# Replacements in a nanobody against antibiotic biosynthesis monooxygenase

The starting design was a 113-residue nanobody modelled against a helical surface of antibiotic biosynthesis monooxygenase.

Target sequence: MFIVHVDFDVAPQDRPHALAVLRMEVEDVRALPGCRSFAPYPDPANPSRISIVHEWETTEAFAAYAASEAFARSGEELRPLMTAPPSSRRFDATLIEDRA

Starting nanobody: QVQLQESGGGLVQAGGSLRLSCAASGNTFSIYTEGWYRQAPGKEREFVAAINRKGRAEYADSVKGRFTISRDNAKNTVYLQMNSLKPEDTAVYYCASGAKEYWGQGTQVTVSS

Backbone model:
């Protein structure tokens, strides 16, 4: 399993707009081959921070998303709102347990 | 270049309805996310609603369930249907296209108690 954490800052007054852009893409991204989850979150302790957590079956599935029109368009709309370059942390992970 | 023109503002009693329109000139309308924003006196401009190229919409919590955004790509027009209006909704409403790259001049909405 391939896991990606993307974090970036926007001006606090722009965060609702940035989250709306991401949320409007959630269903399309989750429908991509190999997408296990895709979730944007506001940081409740930092009004400038947005985190995106997404999970892919393989690195190839993530690479296909990163090359997609959905990724390019979101980046085009979000980049003017970012106050600094985003961070991206990427993990090769094995699921140990899935408890309800 | 994109020109945006809002219309439909006015004075309305609390509980009433208004429908705002934003007409766009240019061919880029169907590519961009379109949005509505508002600014009350002495406050920062705030997000109200947005709709993407596929017709998916998102709303600010303060208007969810009361306002509806829609788009007509054949007419290059975005609409904001505002129901159950409250005095707190009083503001100048702006239409924007392309992640706030293009803005209209604004239309005043005043909700009296």

All structures were computed, and every verdict on binding is a prediction drawn from a modelled interface, with nothing measured. Numbering runs sequentially along each chain rather than following an antibody scheme.

The binder's CDR2 lay over target M24 and reached the acidic E27 and D28. Framework residues Y37 and F47 rested against target H17, while CDR1 and CDR3 met target E77. This design was the first incumbent, the running best against which mutants were compared.

## N to L at position 52

Predicted affinity fell sharply with leucine at this CDR2 site. N52 had touched target M24 and hydrogen-bonded to its backbone, a bond the leucine side chain cannot make. The mutant had no reliable pose.

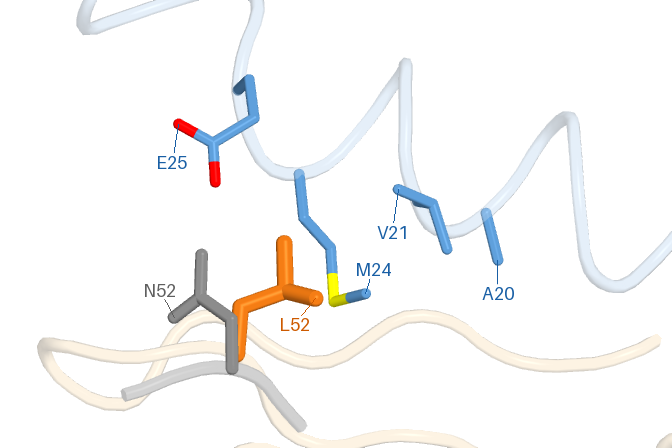
N to L at 52, overlaid on the earlier pose near target M24, with the old side chain gray, the new orange and target residues blue. Dashes in these pictures mark polar contacts in a single prediction; a bond that most other predictions lack is treated as absent in the text.

## R to S at position 53 and R to Q at position 56

This CDR2 double mutant was expected to be a much weaker binder. Binder R53 had sat near the like-charged target R73, while R56 formed salt bridges with target E27 and D28. Losing those bridges may have outweighed any relief of repulsion, but no dependable pose emerged.

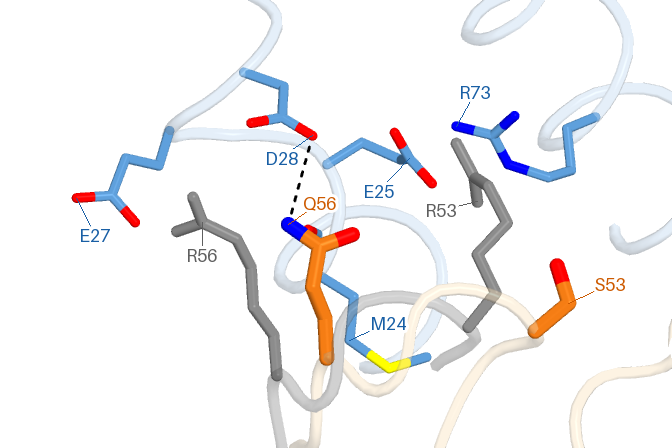
R to S at 53 and R to Q at 56, with target E27, D28 and R73.

## E to M at position 58

Methionine here in CDR2 lowered predicted affinity. It lay against target A20, R23 and M24 as glutamate had, and binder A99 gained contact with target P80. Removing a negative charge beside target R23 may have been the cost.

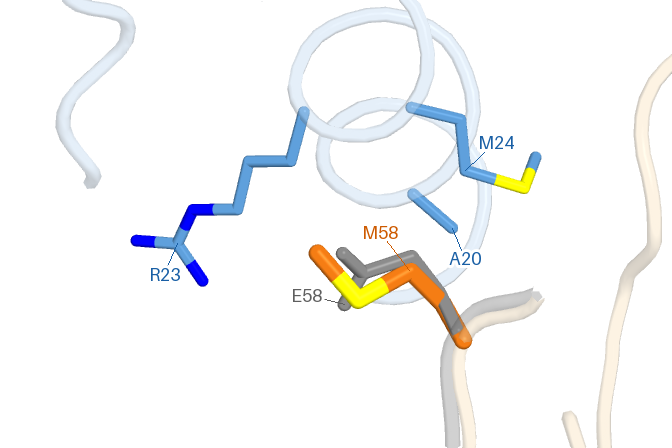
E to M at 58, with target A20, R23 and M24.

## R to K at position 56 and E to R at position 58

Together these replacements brought a large fall in predicted affinity, and the mutant could not be placed with confidence. Lysine kept the charge at 56 but shortened its reach, while arginine at 58 would put a positive charge near target R23. Either could have been responsible.

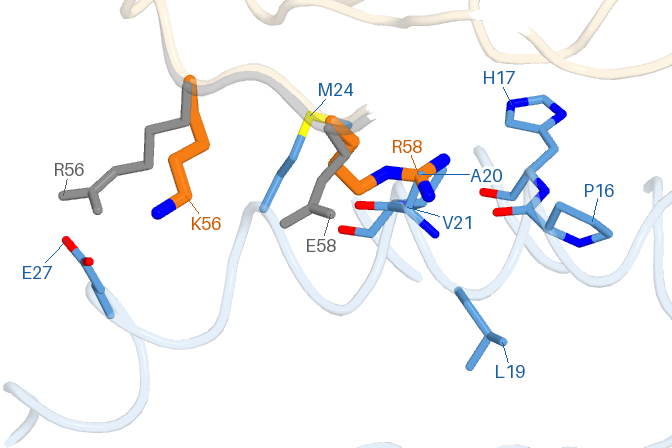
R to K at 56 and E to R at 58, overlaid on the earlier pose near target A20, M24 and E27.

## R to F at position 56

With phenylalanine as its only replacement, the mutant was expected to bind far more weakly. Its pose was uncertain. A ring might cover target M24 as arginine had, but could not form salt bridges with E27 and D28, suggesting that this site wanted more than bulk.

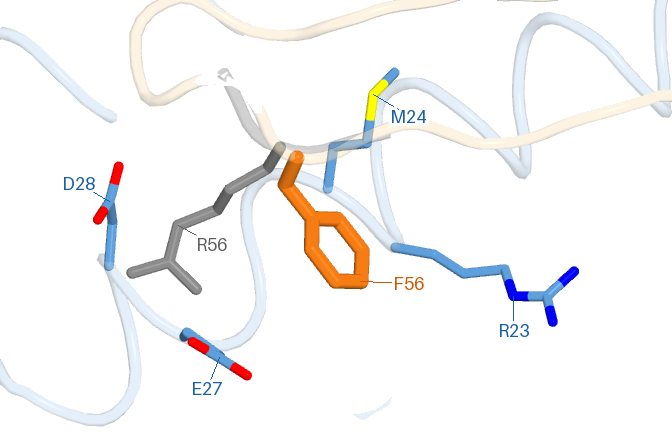
R to F at 56, with target M24, E27 and D28.

## A to K at position 50 and I to L at position 51

Predicted affinity dropped steeply for this CDR2 pair. Binder A50 had nestled against target M24, which I51 only grazed. A long, charged lysine may not have fitted there, though without a trustworthy pose or separate mutants this remained a guess.

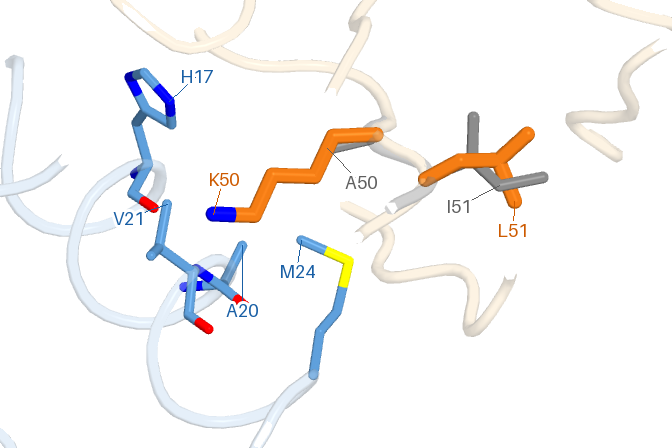
A to K at 50 and I to L at 51, overlaid on the earlier pose near target V21 and M24.

## Y to A at position 32 and R to Y at position 56

A much weaker binder was predicted from this combination, and no convincing pose was found. Y32 in CDR1 had only brushed target E77. Tyrosine at 56, like phenylalanine, gave up the charge facing target E27 and D28, which seemed the likelier cause.

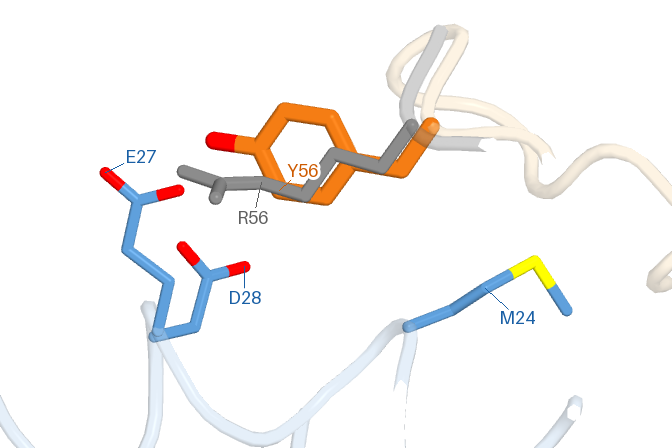
R to Y at 56, with target M24, E27 and D28.

## T to K at position 33 and A to G at position 99

Predicted affinity fell heavily for this mutant. T33 in CDR1 had hydrogen-bonded to target E77, and A99 in CDR3 had leaned on the same residue. With no settled pose, the effects of a longer side chain and a more flexible loop could not be separated.

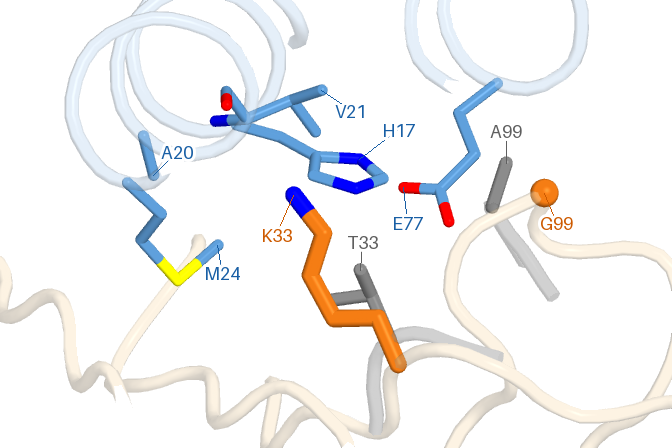
T to K at 33 and A to G at 99, overlaid on the earlier pose near target M24 and E77.

## T to K at position 33 and G to L at position 98

Predicted affinity rose, and this mutant became the incumbent. Binder K33 traded threonine's hydrogen bonds for salt bridges with target E25 and E77 and lay along V21 and M24, although it neared the positive R73. In CDR3, where glycine had made no lasting contact, L98 pressed against target H17 and hydrogen-bonded to it through its backbone. The previous loss therefore probably reflected G99 or that particular pairing.

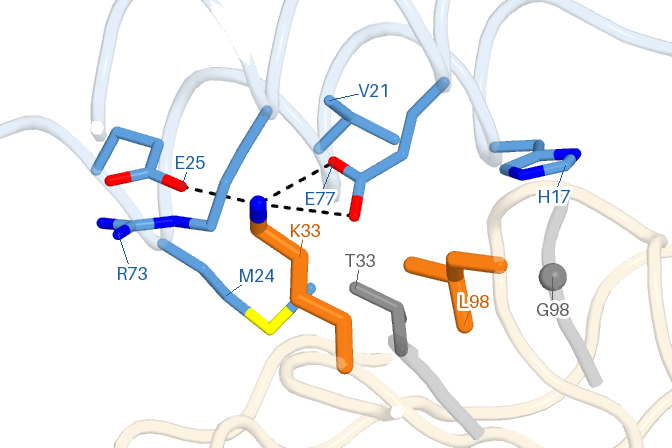
T to K at 33 and G to L at 98, with target H17, E25 and E77.

## A to N at position 99

The asparagine mutant was expected to be a stronger binder and was carried forward. Alanine had contacted target E77; asparagine also reached E76 and hydrogen-bonded to it. A small polar side chain appeared to suit this acidic patch.

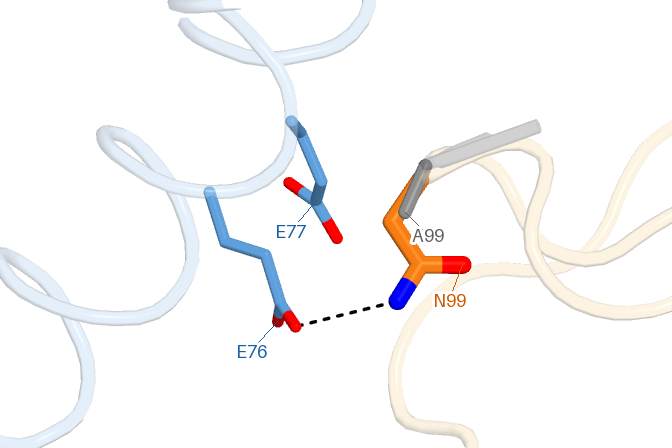
A to N at 99, with target E76 and E77.

## K to S at position 33 and N to S at position 52

The two serines sent predicted affinity far below the incumbent's. S33 lost the salt bridges to target E25 and E77, and S52 touched M24 without bonding to its backbone. Both seemed too short for their partners. Elsewhere, hydrogen bonds from binder Y32 to target D28 and binder N99 to target E76 vanished, while binder K100 gained contacts with target D14 and L81.

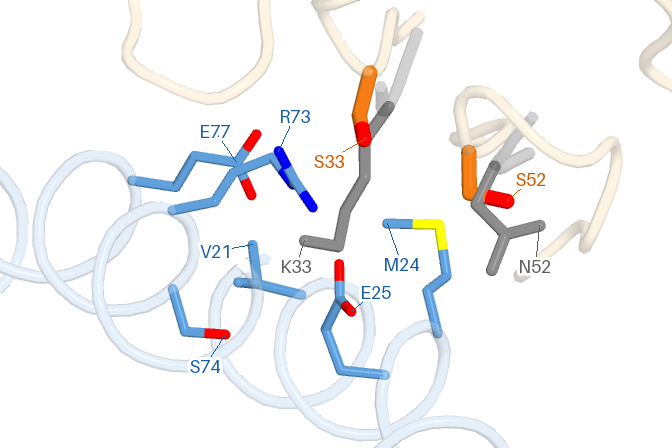
K to S at 33 and N to S at 52, with target M24, E25 and E77.

## Y to H at position 32 and R to G at position 56

This mutant was expected to be a far weaker binder. H32 still touched target R73 but lacked the hydrogen bond that tyrosine had by then formed with D28. G56 lost the salt bridge to target E27 and most contact with M24. Either loss could have contributed.

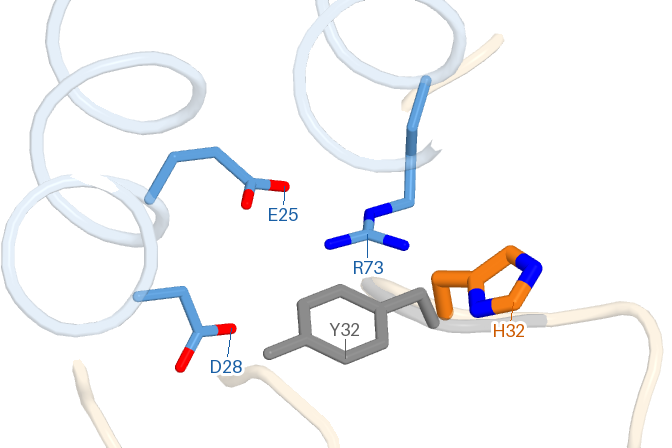
Y to H at 32, with target E25, D28 and R73.

## R to H at position 56 and L to F at position 98

Predicted affinity fell with this pair. F98 kept its hold on target H17 and spread onto A20, V21 and M24, but H56 made no salt bridge to E27, and binder N99 left target E76. The lost polar contacts may have outweighed the broader hydrophobic packing.

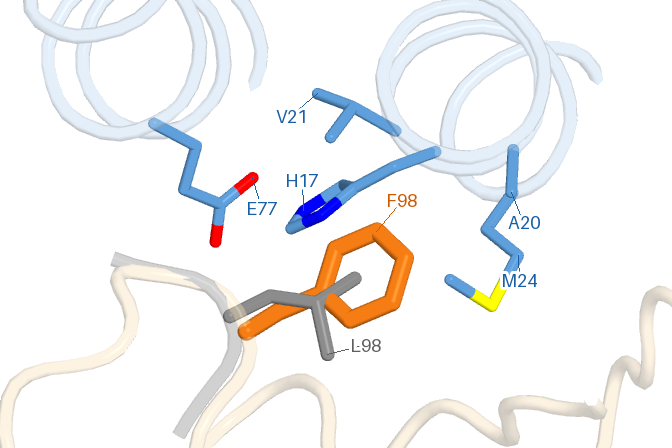
L to F at 98, with target H17, A20, V21 and M24.

## E to D at position 58 and E to K at position 101

These replacements raised predicted affinity, giving a new incumbent. The shorter D58 formed a salt bridge with target R23, and binder R56 regained its bridge to target D28. In CDR3, K101 made no persistent contact but removed a negative charge near target E76. Better charge matching plausibly offset the lost hydrogen bonds of binder Y32 and N99.

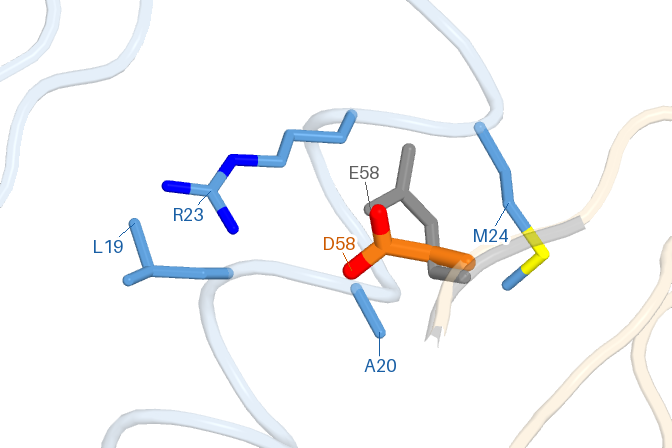
E to D at 58, with target A20, R23 and M24.

## A to T at position 57 and K to L at position 100

A stronger binder was expected from this pair, and both replacements were kept. T57 in CDR2 only skimmed target M24, like alanine, and L100 in CDR3 rested on target H17, like lysine. These unchanged contacts did not explain the gain, though a new salt bridge between binder K101 and target E76 may have helped.

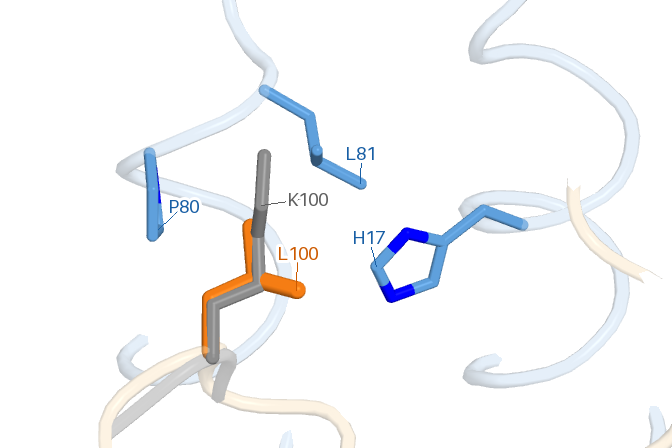
K to L at 100, with target H17, P80 and L81.

## K to S at position 33

On its own, serine lowered predicted affinity. It scarcely reached target E77, surrendering lysine's salt bridges and its contact with V21 and M24. Binder K101 also lost its bridge to target E76. This single replacement supported a contribution from lysine's length and charge.

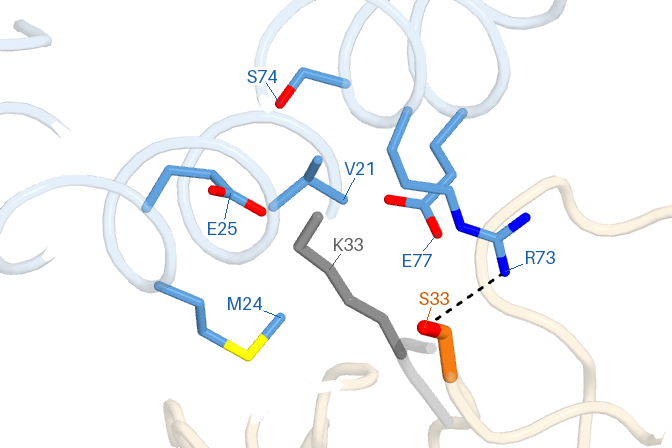
K to S at 33, with target V21, M24, E25 and E77.

## N to V at position 99

Valine was expected to make a much weaker binder, and the model gave no firm pose. Asparagine had lain against target E76 and E77, where a branched, nonpolar side chain may fit poorly. A lost hydrogen bond was not the explanation, since the incumbent already lacked it.

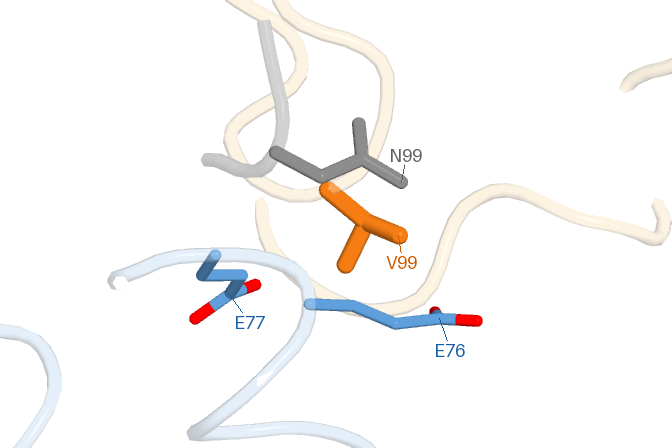
N to V at 99, with target E76 and E77.

## N to E at position 52 and L to I at position 100

Predicted affinity plunged, leaving the pose unresolved. Glutamate could not donate asparagine's hydrogen bond to the backbone of target M24 and would bring negative charge near E25. Isoleucine might also have disturbed the contact with target H17.

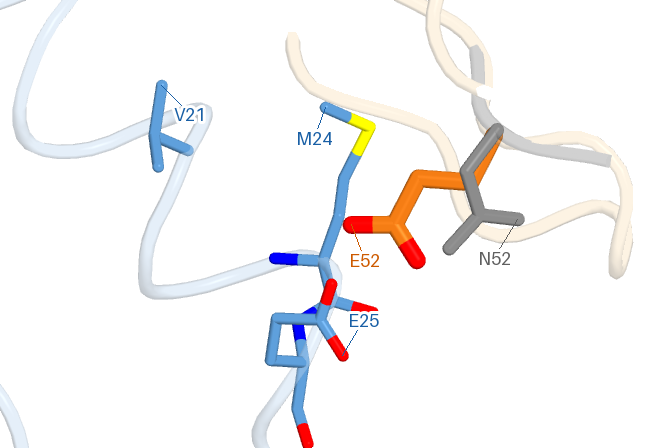
N to E at 52, overlaid on the earlier pose near target M24 and E25.

## L to T at position 98

Threonine produced a large fall in predicted affinity. It retained the backbone hydrogen bond to target H17 and added a hydrogen bond to E77, but neither it nor binder K33 now packed against target V21. Binder K101 lost target E76 as well. Hydrophobic coverage seemed worth more here than another polar contact.

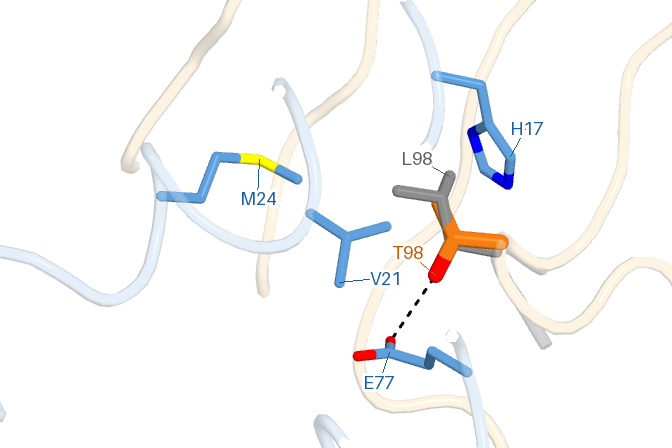
L to T at 98, with target H17, V21 and E77.

## The overall best design

The last incumbent carried K33, T57, D58, L98, N99, L100 and K101. It had a confidently modelled interface and was expected to be a far stronger binder than the starting design.

Final nanobody: QVQLQESGGGLVQAGGSLRLSCAASGNTFSIYKEGWYRQAPGKEREFVAAINRKGRTDYADSVKGRFTISRDNAKNTVYLQMNSLKPEDTAVYYCASLNLKYWGQGTQVTVSS

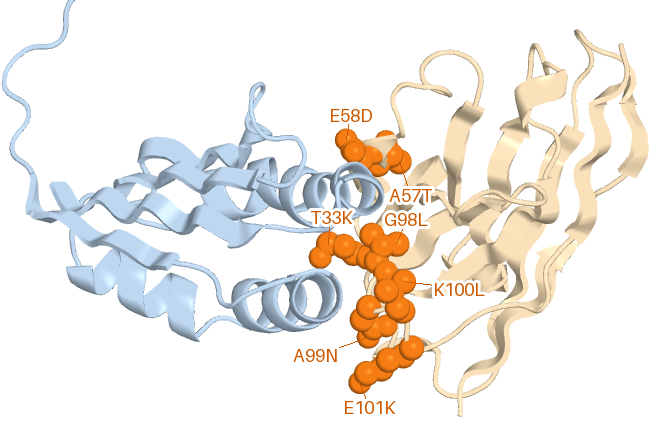
The final complex, with the target pale blue, the binder pale orange and side chains that differ from the start as orange spheres.

## What this target wants from a binder

The predictions favored hydrophobic packing along target H17, A20, V21 and M24, supplied by binder Y37, F47, A50, L98 and L100. Around it they favored matched charges: binder K33 at target E25 and E77, K54 at D28, R56 at E27 and D28, D58 at R23, and K101 at E76. Asparagine was preferred at binder position 52, bonding to the target backbone, and at 99, beside the acidic patch.

Every mutant that replaced binder R56 or N52 had lower predicted affinity, though most carried a second replacement. The predictions also argued against serine at 33, methionine at 58, threonine at 98 and valine at 99. Support for D58, T57, L100 and K101 was less direct, because they arrived in pairs.